# Designing a minibinder against a bacterial DUF1905 protein

The starting design is a 65-residue minibinder that lays two helices across the strands and loops of a bacterial DUF1905 domain-containing protein.

Target: MKKFKTKLITYDISGAWTFLTLPFSVEKEYGTKAQVKVKGTIDGVSYKSTLLPLGDGKHNLVVKKEIRKKIGKEAGDTVSVTLEKDTTKRVVKVP

Starting design: SDAELTRIETQIVATFREYIVVAHKVLAARKAGASKAEISRLERQFARLVNRLQILFDKYDKLNQ

Helix 1 runs from target Q35 past L52 and L54 to Y11 and I13, while helix 2 gathers around target W17. All structures and binding outcomes here are computed, not measured. Below, residues are the binder's unless marked as the target's.

## E to D at position 18, Q to K at 45, Q to S at 65

Q: Are these substitutions expected to increase affinity?

A: No; little change is expected. Positions 18 and 45 make no lasting target contact either way, and S65 only grazes target K89. The starting design remains the running best.

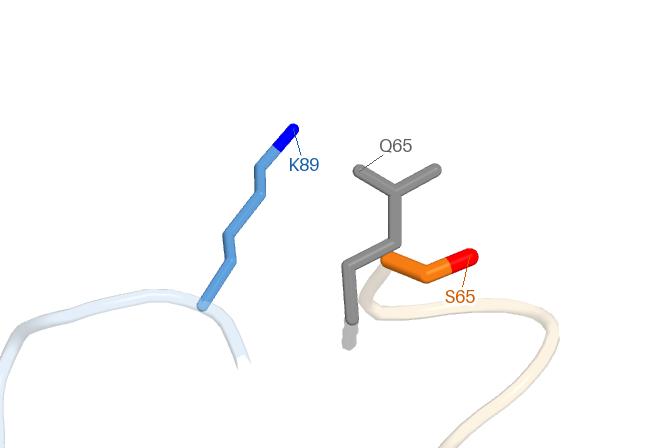
Q to S at position 65 near target K89 (blue), old side chain gray and new orange, with the old binder overlaid on the new pose. The close-ups each come from a single predicted structure, whose polar contacts are dashed; the text goes by what most predictions agree on, which may be fewer bonds.

## I to L at position 12, V to S at 50, Y to F at 60

Q: Would you keep this mutant or drop it?

A: Keep it as the running best; predicted binding improves. Where V50 rested against target W17, S50 hydrogen-bonds to it and to the target's G15 backbone. Y60 only brushed target K37, whereas F60 settles on target S49 and T50. L12 stays peripheral. Both serine's polarity and the ring's new packing may help, but neither is isolated.

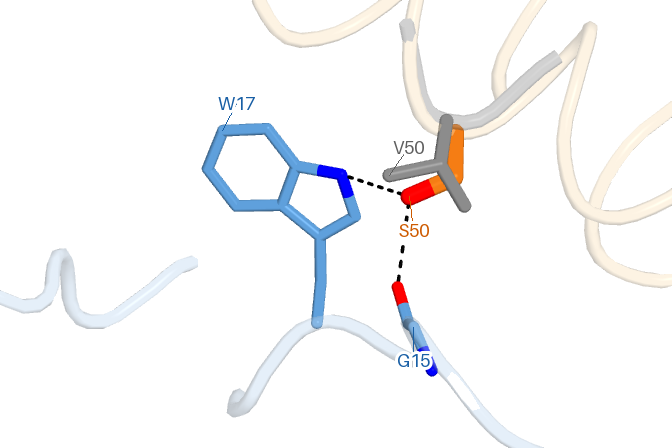
V to S at position 50, with target G15 and W17.

## Y to W at position 19, I to L at 20, F to V at 57

Q: Should this be considered a gain-of-binding mutant?

A: No, it is predicted to lose heavily. W19 reaches target A16 and F19 but forfeits a hydrogen bond to the target's W17 backbone, while L20 still meets target Y11. Short V57 loses target V62 and K64, plausibly leaving a gap.

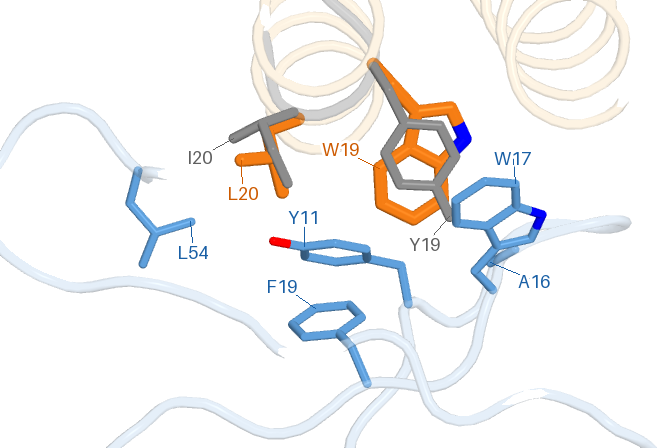
Y to W at position 19 and I to L at 20, with target Y11, A16, W17 and F19.

## T to N at position 10, A to G at 47

Q: What happens to binding with this pair?

A: It is predicted to stay roughly unchanged, so neither is carried forward. N10 adds a hydrogen bond to target Q35, perhaps merely replacing one to water. Position 47 stays out of contact.

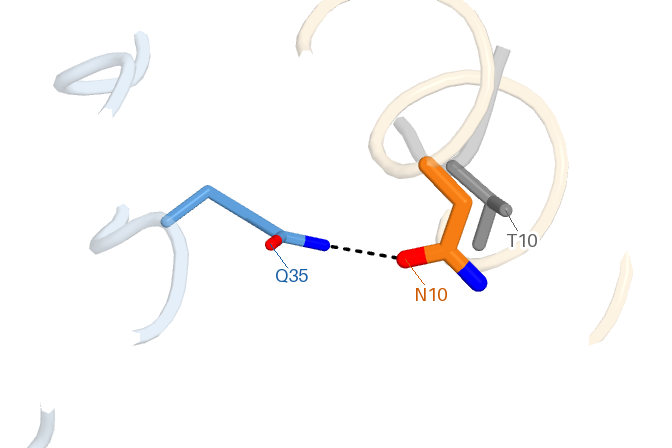
T to N at position 10, with target Q35.

## L to W at position 5, F to I at 46

Q: Is this mutant expected to bind more tightly?

A: No; a large decrease is expected. Bulky W5 trades target K37 for R90, and nearby E9 loses its bonds to target K37 and T50. I46 keeps target I13 but not A16, suggesting that the ring spans this loop better.

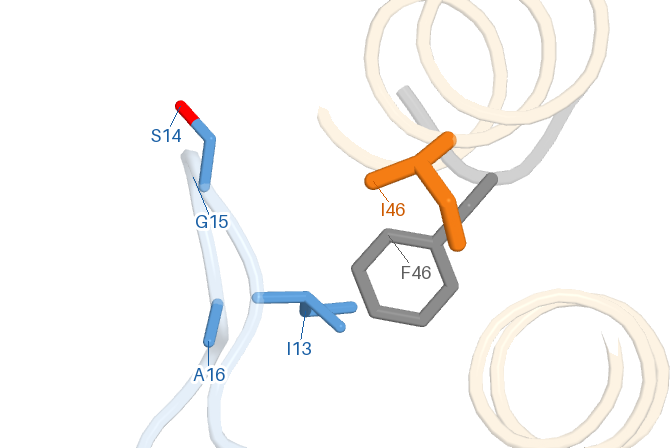
F to I at position 46, with the target loop from I13 to A16.

## Q to R at position 54, L to V at 63

Q: Would you keep this pair or drop it?

A: Either way; modelled binding hardly shifts, and the running best stands. Arginine's long chain lies against target W17 as glutamine's did, and V63 gives up only a faint touch on target R90.

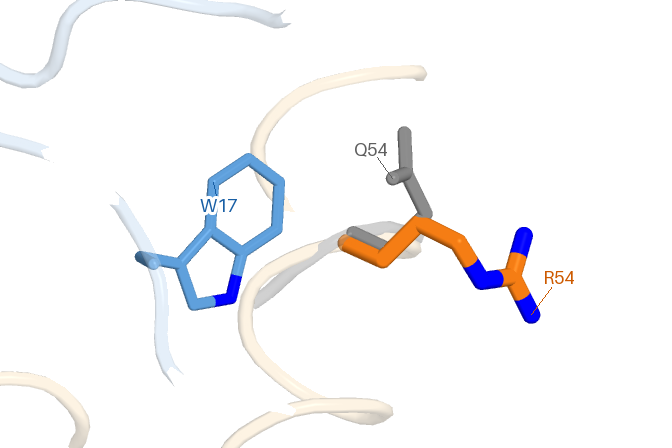
Q to R at position 54, with target W17.

## F to M at position 16, L to F at 53

Q: Does this count as a gain-of-binding mutant?

A: No, it loses predicted binding. F16 covered target L52, L54 and N60; flexible M16 meets target W17 and L54. F53 adds target L52 and V62, but a ring on helix 2 apparently cannot replace the one on helix 1. L5 and E9 also leave target K37.

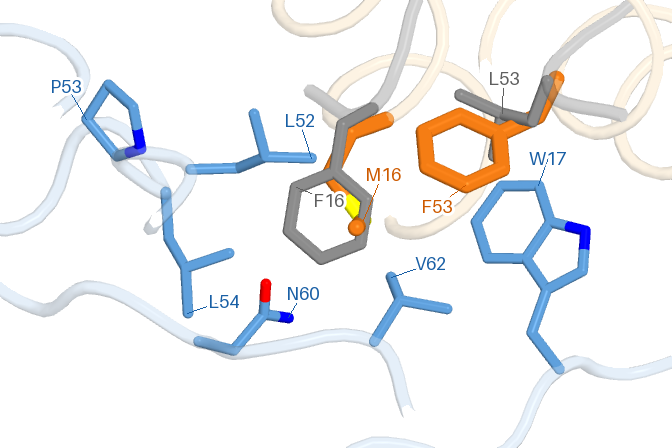
F to M at position 16 and L to F at 53, with target W17, L52, L54, N60 and V62.

## T to R at position 6, K to Q at 25, F to Y at 60

Q: What happens to binding if we make these substitutions?

A: It is predicted to get much weaker. Y60 keeps the packing on target S49 and T50 and adds hydrogen bonds to both, while E9 loses its salt bridge to target K37. Positions 6 and 25 stay off the target, so suspicion falls on the hydroxyl, which may be costly to bury.

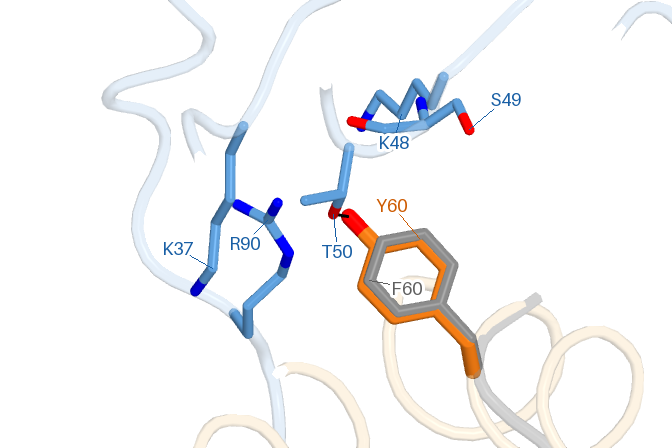
F to Y at position 60, with target K37, S49 and T50.

## L to F at position 5, H to Y at 24, D to E at 58

Q: Should we expect affinity to rise?

A: No; a decrease is expected. Larger Y24 loses histidine's hydrogen bond and close fit to target Y11. F5 reaches target K37 and R90, but E9 lets go of target K37 and T50, possibly displaced by the ring. Position 58 remains unengaged.

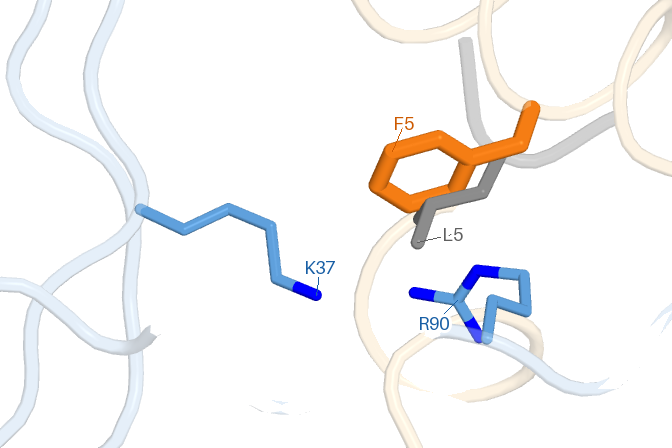
L to F at position 5, with target K37 and R90.

## A to E at position 23, F to M at 57, L to I at 63

Q: Is this mutant one to keep or drop?

A: Drop it; predicted binding suffers badly. E23 puts a charge against target Y11, where a methyl group sat. M57 retains target W17 but exchanges V62 and K64 for L52. Either could be responsible; I63 merely skims target V92.

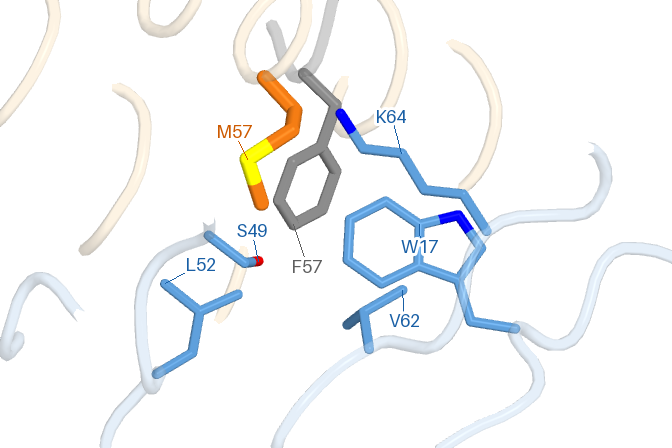
F to M at position 57, with target W17, L52, V62 and K64.

## F to Q at position 57, N to H at 64

Q: Is this a gain-of-binding mutant?

A: No, the computed loss is large. Polar Q57 scarcely reaches target W17 and K64, and S50 loses its hydrogen bonds to target W17. H64 swaps a hydrogen bond to target R90 for contact with target K37. Valine, methionine and glutamine at 57 all accompany large losses, implicating the missing ring without isolating it.

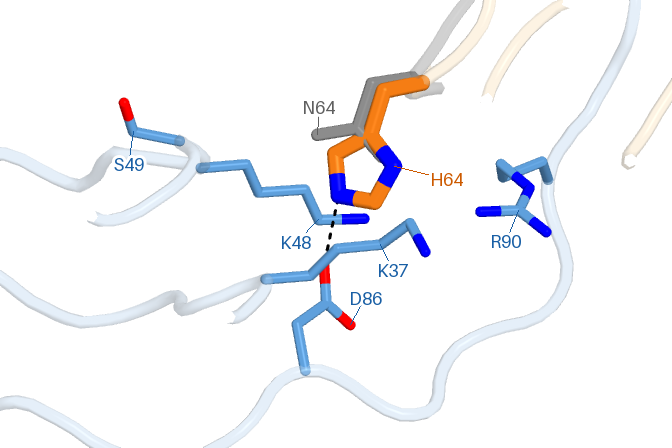
N to H at position 64, with target K37 and R90.

## I to V at position 20, Q to G at 54

Q: What happens to binding if we go with these two?

A: It is predicted to improve, making this the running best. V20 holds target Y11 and adds L54, while G54 nearly abandons target W17. Smaller side chains may let the helices settle differently. The contacts explain little, though, as H24's hydrogen bond to target Y11 and F57's contact with target W17 also disappear.

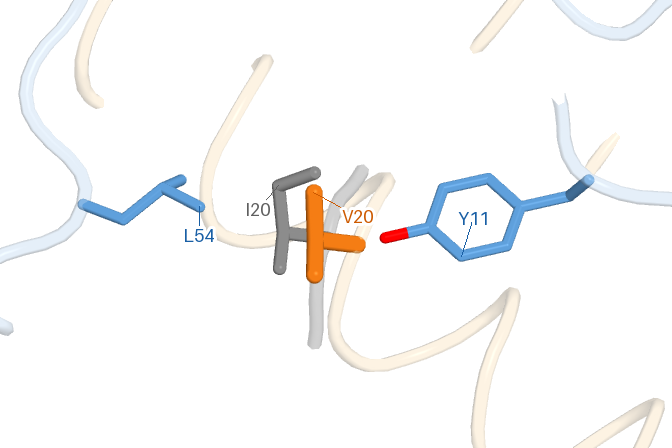
I to V at position 20, with target Y11 and L54.

## L to I at position 5, V to I at 20, F to E at 60

Q: Are these substitutions expected to raise affinity?

A: No; a decrease is expected. I5 only brushes target K37, and I20 loses target L54. Charged E60 hydrogen-bonds to target T50, probably a poor exchange for a ring lying across that strand.

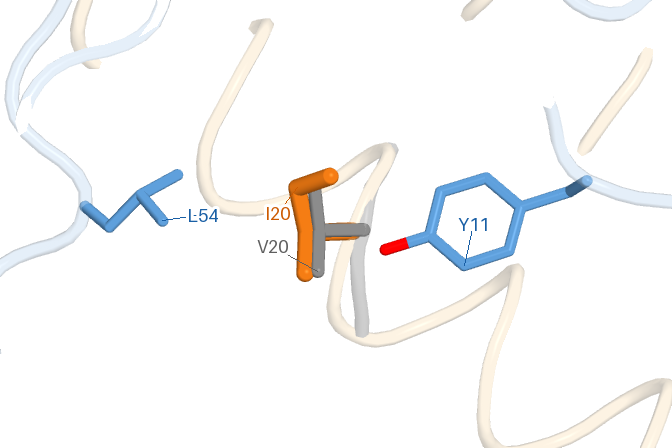
V to I at position 20, with target Y11 and L54.

## V to F at position 20, N to E at 64

Q: Would you keep or drop this mutant?

A: Drop it; modelled binding falls sharply. F20 still meets target Y11 and L54, but R17 comes off the latter, suggesting crowding. E64 loses the hydrogen bond to target R90 despite its complementary charge.

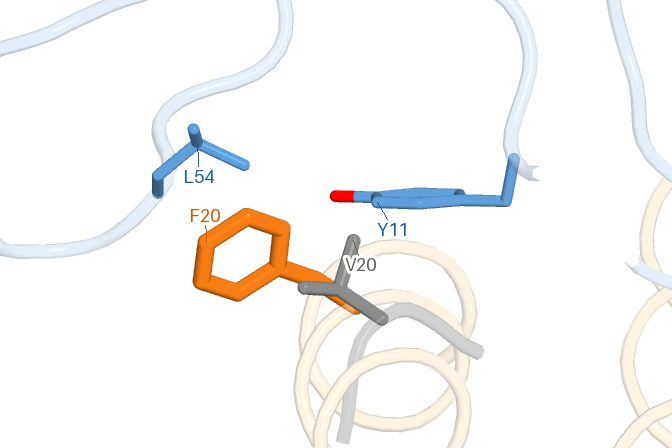
V to F at position 20, with target Y11 and L54.

## E to D at position 9, L to R at 53

Q: Should this pair be considered a gain in binding?

A: No, a large loss is predicted. E9 engaged target Q35, K37 and T50; D9, equally charged but one carbon shorter, holds none of them. R53 still lies on target W17, though its charge may suit that nonpolar patch poorly.

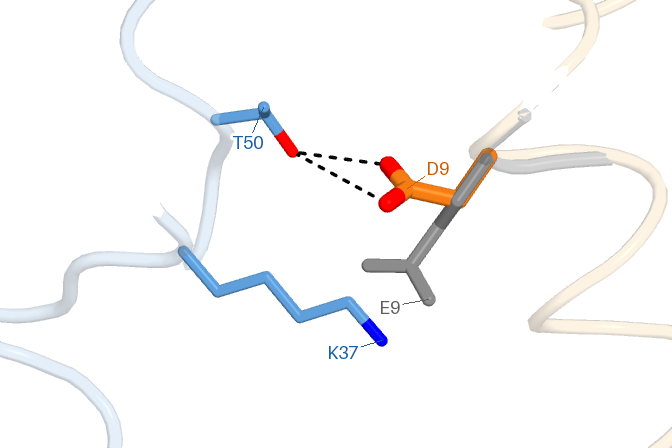
E to D at position 9, with target K37 and T50 and the old binder overlaid on the new pose.

## T to L at position 6, Y to N at 19

Q: What happens to binding with these substitutions?

A: It is predicted to improve, and this becomes the running best. L6, like threonine, just grazes target Q35. N19 surrenders tyrosine's contacts with target Y11 and W17, and several polar links go, including E9's salt bridge. Meanwhile F16 gains target V62, and H24 and L27 tighten around target Y11. Removing the ring may improve its neighbours' fit, or leucine may stabilize the helix; the contacts leave this open.

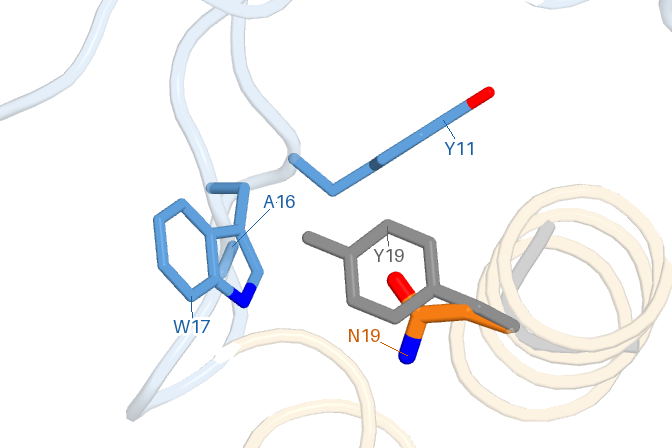
Y to N at position 19, with target Y11, A16 and W17.

## The resulting design

The best design overall carries L6, L12, N19, V20, S50, G54 and F60. It is predicted to bind far better than the start, with a confidently modelled interface.

Final design: SDAELLRIETQLVATFRENVVVAHKVLAARKAGASKAEISRLERQFARLSNRLGILFDKFDKLNQ

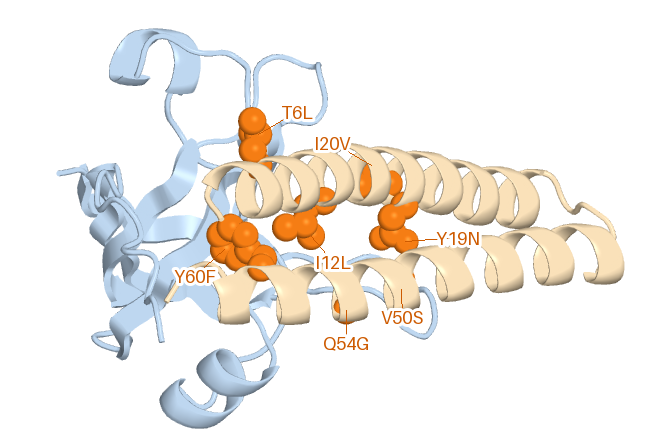
The final complex, with the target pale blue, the binder pale orange and side chains that differ from the start as orange spheres.

## What this target wants

The predictions favor phenylalanines over the target's strands: F16 on target F19, L52 and V62, F57 on target W17, V62 and K64, and F60 on target S49 and T50. They also favor L5 beside target K37 and a glutamate at 9, long enough to reach target T50.

Along the target loop from Y11 to W17, they favor compact V20 and A23, hydrogen-bonding H24 and S50, and nonpolar F46 and L53. Positions 19 and 54 need no large side chain.

Because substitutions came in groups, each preference is an inference. The predictions argue against removing the rings at 16, 46 and 57, placing aromatics at 5 or 20, shortening 9, charging 23 or 53, and making 60 polar. An extra hydrogen bond alone is no assurance of better predicted binding.